A nanobody against a LytR C-terminal domain

An arginine, long and positively charged, projects from a helix of the LytR C-terminal domain-containing protein of Sphingomonas sp. HDW15A. That helix and the neighbouring loops and strands form the site considered here. All structures and binding outcomes below are computational estimates, and none has been measured.

The target sequence: MTREADSTIHAPLRILNAARVQGIAARTRNLLAAKGIGQADIGNAPARREKSELHYSKLDAERARALARKLPFKVMLVERSGPLTLLVGRNAAP

The starting nanobody: QVQLQESGGGLVQAGGSLRLSCAASGRTSSIAGIAWFRQTPGKEREFVAAIYFREGETLYADSVKGRLTISRGNAKNTVSLQMNVLKPDDTAVYYCAAEDGADFGDSLYWGQGTQVTVSS

Residues are numbered sequentially along each chain, without an antibody scheme. The arginine is the target's R27, which forms salt bridges with E55 and E57 in the binder's CDR2. The binder's Y52 and E99 hydrogen-bond to the target's N30, while its F47 and L59 rest further along the helix. Each mutant is compared with the parent, the best design so far, initially the starting nanobody.

The first mutant carries F53->W in CDR2 and F104->Y in CDR3. F53 has no steady partner, and F104 grazes the target's N17, I42 and N44. This binder is predicted to stick as well as the parent, which is retained. W53 also finds no partner, and Y104 makes only glancing contacts, probably too light to matter.

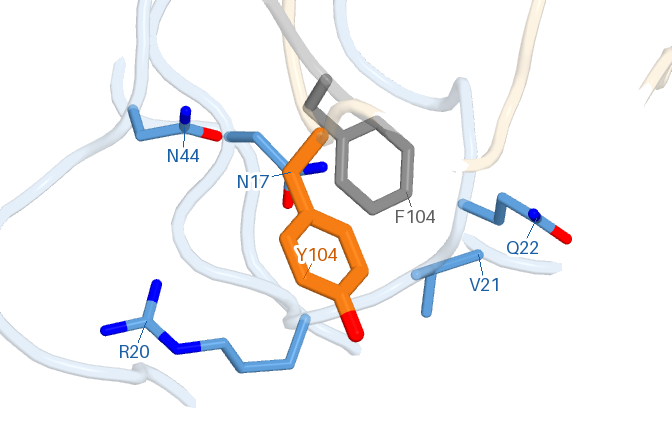
F104->Y near the target's N17, R20, V21, Q22 and N44, with the old side chain gray, the new one orange and target residues blue. Here and below, any dashes link polar atoms that lie close in one sampled model; only those that persist from model to model count as bonds in the text.

Next, F104->Y is paired with E57->L, which replaces a glutamate salt-bridged to the target's R27. The modelled interface binds worse, and both changes are dropped. No reliable pose emerges. Leucine cannot pair with arginine's charge, a plausible cost, though that change is not tested alone.

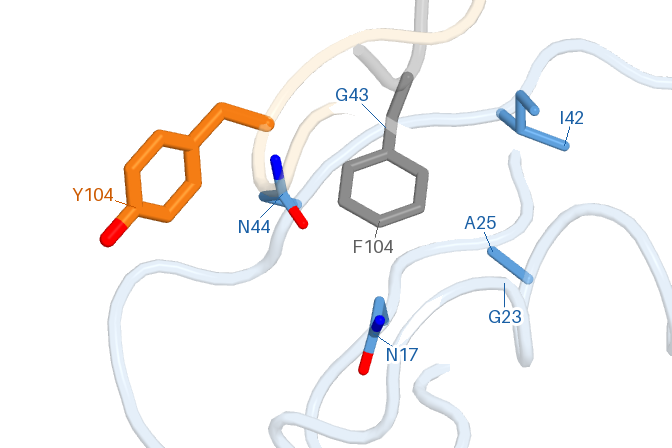
F104->Y near the target's N17, I42 and N44.

A50->L and Y52->H alter CDR2, where A50 brushes the target's N30 and Y52 lies against R27 while hydrogen-bonding to N30. Given these changes, the binder is predicted to bind worse, so the parent stays. Its placement is uncertain. Histidine may fall short of the tyrosine hydroxyl's reach, or leucine may crowd the helix.

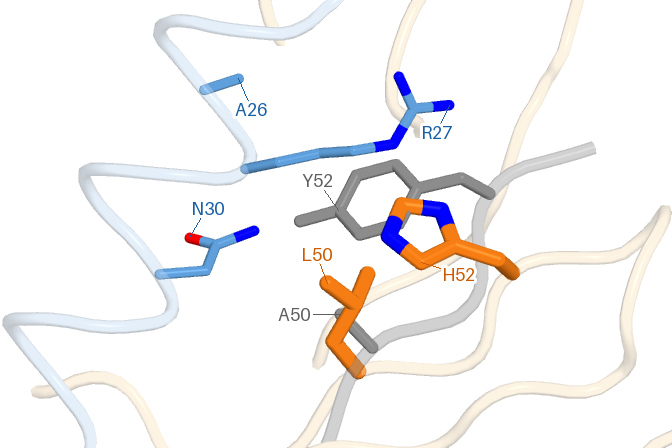
Y52->H and A50->L beside the target's A26, R27 and N30.

In CDR3, G105->V replaces a residue without steady contacts, and D106->R one that skims the target's I42. The mutant is expected to hold about as well as the parent and is set aside. The pose shifts, with both new residues only lightly touching the target's strand around I42. Charge reversal may be tolerated because the aspartate was doing little.

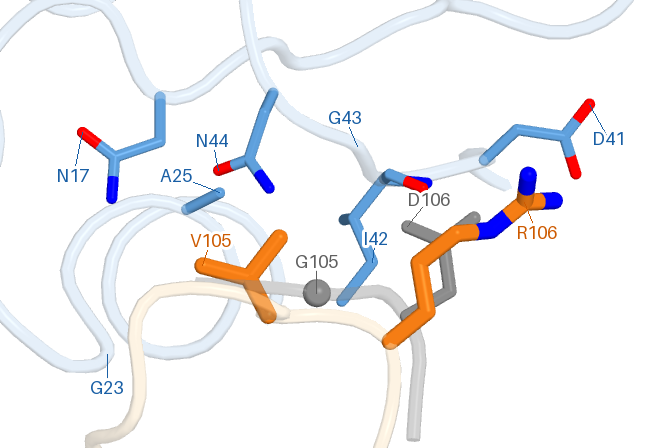
D106->R and G105->V near the target's I42, G43 and N44.

Y52->S and E55->Q replace the ring lying against the target's R27 and a glutamate salt-bridged to it. Computed binding is weaker, and the parent stands. The model cannot place this mutant with confidence. Losing an aromatic face and a negative charge together probably leaves the arginine poorly held.

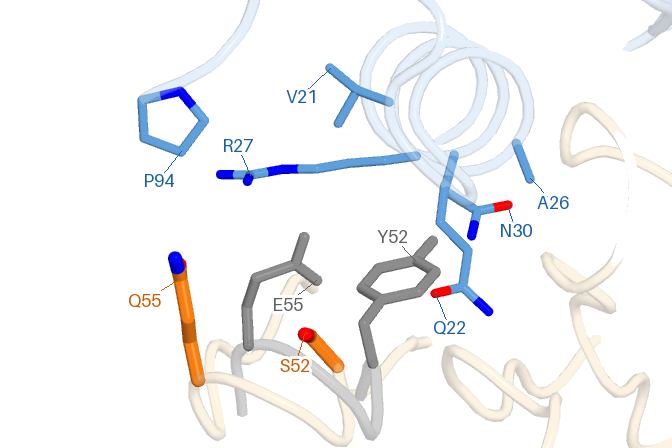
Y52->S and E55->Q around the target's R27 and N30.

F104->Y now comes with L108->I. The old residues lie at the edge of contact, F104 by the target's N17, I42 and N44, and L108 by R29. With this pair, the binder is predicted to bind better, and it becomes the parent. Y104 settles against R20 and N44 and makes a backbone hydrogen bond to N17, while I108 still only grazes R29. Since tyrosine brought no gain in its earlier pairings, the branched isoleucine may help position the loop.

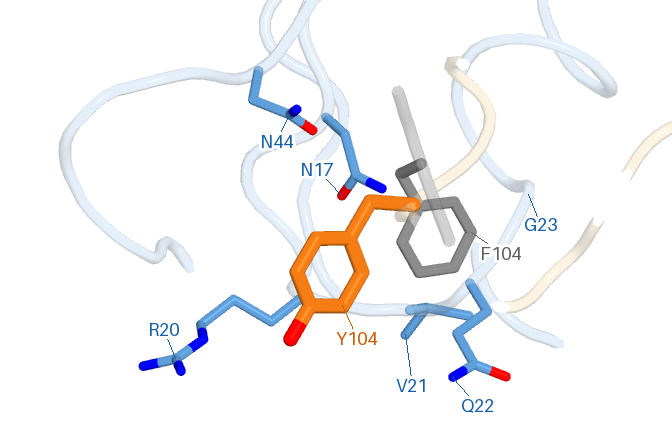
F104->Y among the target's N17, R20 and N44.

L59->V shortens a side chain resting on the target's N30 and L31, and D106->S replaces one brushing I42, G43 and N44. The mutant is predicted to stick far worse and is discarded. It has no dependable pose. Valine may leave a gap against the helix, although the serine could share the blame.

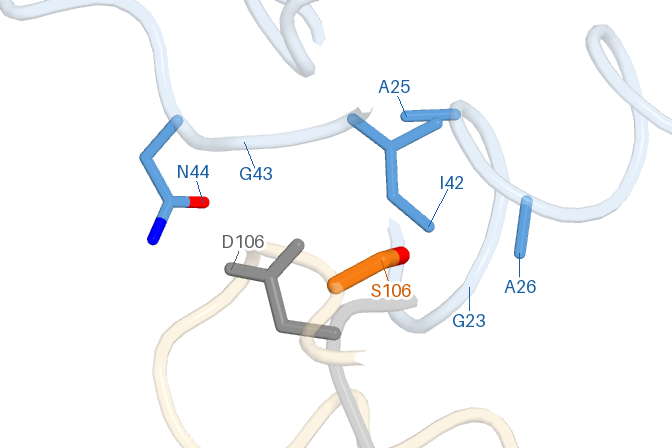
D106->S near the target's I42, G43 and N44.

Y104->L removes the ring set against the target's R20 and N44, while D106->G removes a side chain that skims the strand. The modelled interface binds worse, leaving the parent in place. No clear arrangement is found. Leucine lacks a flat face, and glycine may loosen CDR3.

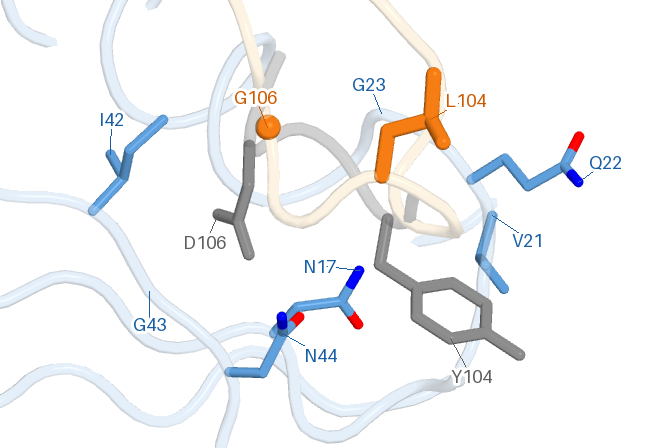
Y104->L and D106->G near the target's N17, I42 and N44.

G101->A and Y104->F alter residues whose backbones hydrogen-bond to the target's Q22 and N17, respectively. With both changes, the binder is expected to bind no differently, and neither is kept. Both bonds survive, A101 adds contact with Q22, and F104 holds R20 but loses its packing with N44. The tyrosine hydroxyl appears dispensable, unless alanine compensates for it.

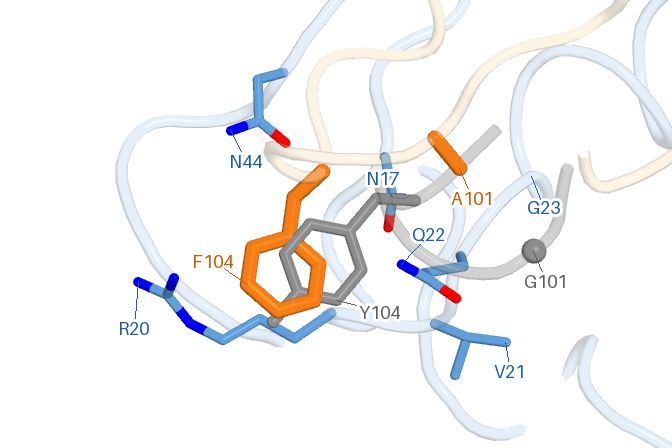
Y104->F and G101->A beside the target's N17, R20 and Q22.

E99->D shortens a side chain that lies over the target's A26 and hydrogen-bonds to N30, and G101->H enlarges the residue bonded to Q22. This binder is expected to stick worse, so the parent remains. Its pose is unresolved. Aspartate may not reach N30, or histidine may be too bulky where alanine fitted.

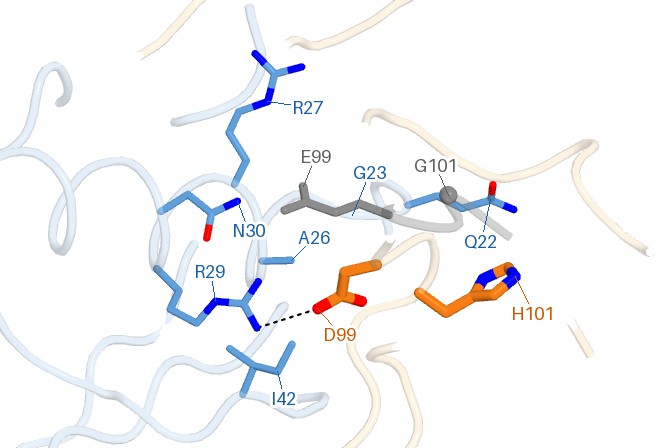
E99->D and G101->H near the target's Q22, A26 and N30.

E99->N alters the same contact with the target's A26 and N30, alongside D103->Q at a residue grazing N44. The computed interface binds about the same, and the parent is unchanged. N99 keeps A26 but loses the bond to N30, while Q103 gains a backbone hydrogen bond to N44. The loss and gain may cancel.

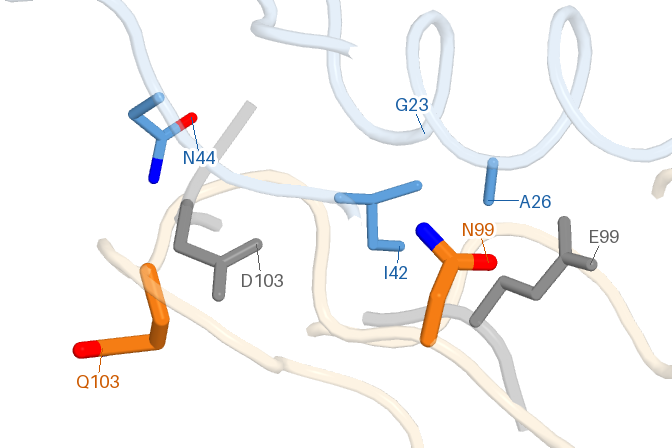
E99->N and D103->Q near the target's A26 and N44.

E99->Q keeps the length of the N30-bonding glutamate without its charge, and G105->A adds a methyl group where glycine brushes the target's G23 and I42. Predicted binding is no different, and the changes are left behind. Q99 covers A26 without bonding to N30, and A105 remains peripheral. In this parent, that hydrogen bond seems to be worth little.

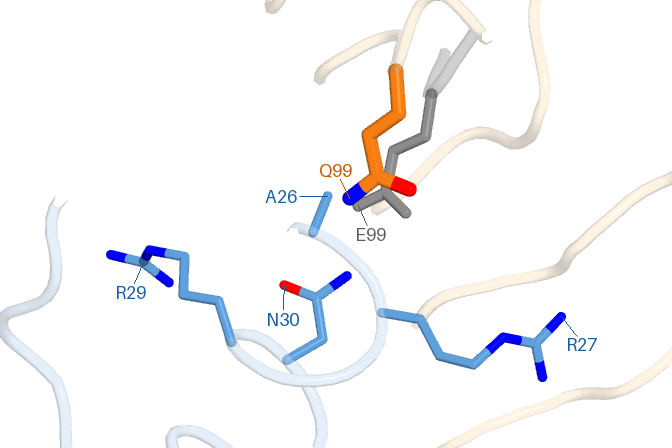
E99->Q beside the target's A26, R29 and N30.

E55->D shortens one acid and D106->E lengthens another. In this parent, E55 merely grazes the target's P94, and D106 skims I42, G43 and N44. The mutant is predicted to stick far better and becomes the parent. D55 forms a salt bridge with R27 as the binder's E57 loses its own, and I108 now rests on the target's I42. E106 nestles among N17, G23, A25, I42 and G43, hydrogen-bonding to N17 and to the backbone of I24, A25 and A26.

Those backbone groups begin the helix, where unpaired amide hydrogens and a partial positive charge welcome a carboxylate. Glutamate's extra methylene plausibly lets it reach and cap this turn, though the gain cannot be divided between the two changes.

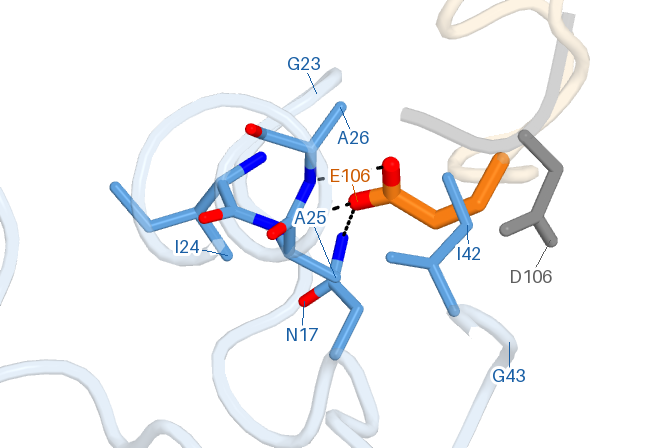
D106->E among the target's N17, G23, I24, A25, A26, I42 and G43.

A32->F in CDR1 and G105->Q enlarge small residues, the first brushing the target's Q22 and G23, the second G23 and N44. The modelled interface binds worse, and the parent is kept. F32 presses against Q22, G23 and A26, but the binder's E106 loses its packing with I42 and G43, and I108 its packing with I42. Added bulk may be prying CDR3 from the strand.

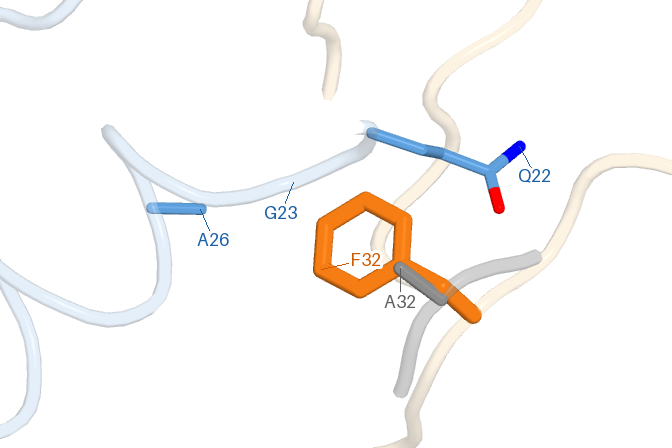
A32->F against the target's Q22, G23 and A26.

A32->F, at that same light contact, is then combined with F53->W, at a position with no steady partner. So altered, the binder is predicted to bind worse and is not pursued. W53 stays unengaged and F32 takes the same place as before. The binder's E106 gains a hydrogen bond to the backbone of G23 but packs less against N17 and G43, and E99 leaves A26. Phenylalanine, common to both mutants, seems to compete with CDR3 for space.

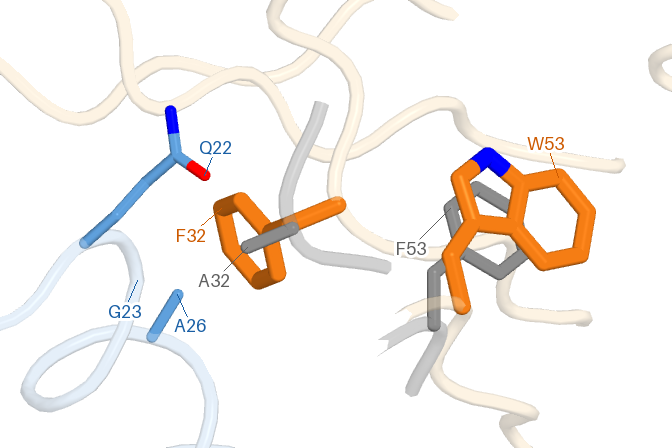
A32->F and F53->W, with the target's Q22, G23 and A26.

E99->Y accompanies G105->Q, at the glycine by the target's G23 and N44. E99 now touches A26, hydrogen-bonds to N30 and forms a salt bridge with R29. The mutant is expected to stick far worse, so the parent holds. Y99 keeps A26 and N30 but cannot form the salt bridge, and the binder's E106 slips off G43. As neutral amides at 99 were tolerated in an earlier parent, bulk at either changed position may matter as well as charge.

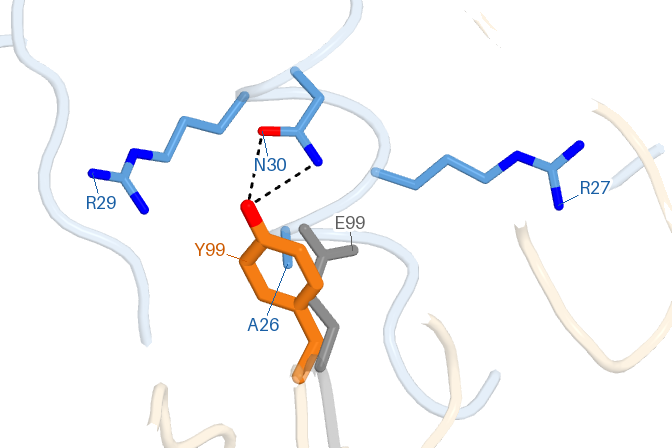
E99->Y beside the target's A26, R29 and N30.

A102->G trims a residue grazing the target's Q22, and Y104->I replaces the ring now spread over R20, V21 and Q22. Computed binding is weaker, and neither change is adopted. I104 only brushes N44, and the backbone bond to Q22 passes from the binder's G101 to its S30. A branched side chain probably covers this loop less well than a ring, and glycine may add slack.

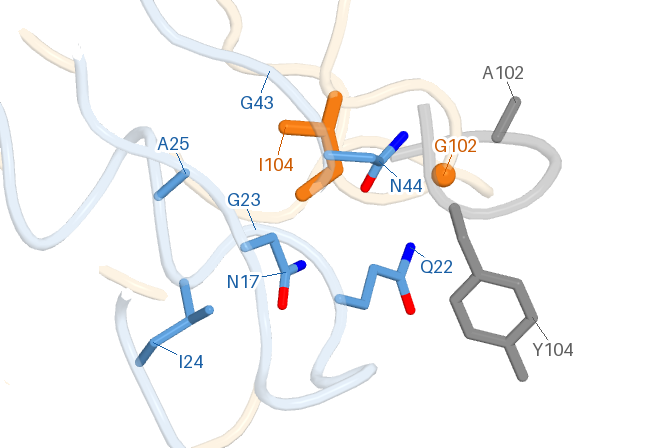
Y104->I and A102->G near the target's N17, Q22 and N44.

D55->S replaces the salt-bridge partner of the target's R27, and I108->L the residue resting on I42. Given these changes, the binder is predicted to bind far worse, and the parent stays. S55 has no steady contact, L108 only grazes R29, and the binder's L59 loses A34. Although E57 resumes its bridge to R27, this apparently cannot offset the losses.

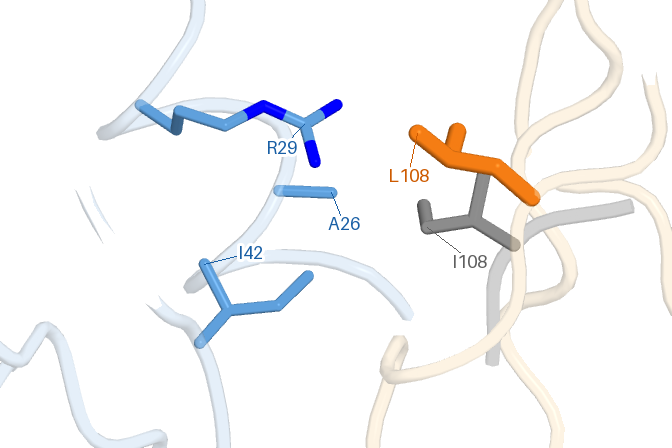
I108->L near the target's A26, R29 and I42.

The best design overall carries E55->D, F104->Y, D106->E and L108->I. It is predicted to bind far better than the starting nanobody, with moderate confidence in the modelled interface.

Its sequence: QVQLQESGGGLVQAGGSLRLSCAASGRTSSIAGIAWFRQTPGKEREFVAAIYFRDGETLYADSVKGRLTISRGNAKNTVSLQMNVLKPDDTAVYYCAAEDGADYGESIYWGQGTQVTVSS

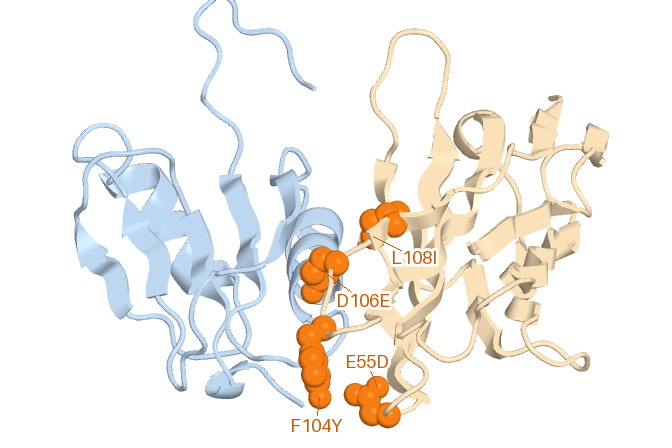
The final complex, with the target pale blue, the binder pale orange and the side chains that differ from the start as orange spheres.

For this target, the predictions favor a binder that holds the helix along its side and at its first turn. Along the side, they favor tyrosine at binder position 52 and aspartate at 55 for the target's R27, glutamate at 99 for R29 and N30, and F47 and L59 as nonpolar cover from N30 to A34. At the first turn, they favor glutamate at 106 to meet the exposed backbone, an aromatic ring at 104 over R20 to Q22, and isoleucine at 108 against I42. With all changes made in pairs, these individual roles remain inferences. The predictions favor keeping 32 and 101 small, and disfavor stripping acids from around R27, replacing the rings at 52 and 104, shortening L59, or adding bulk that unseats E106.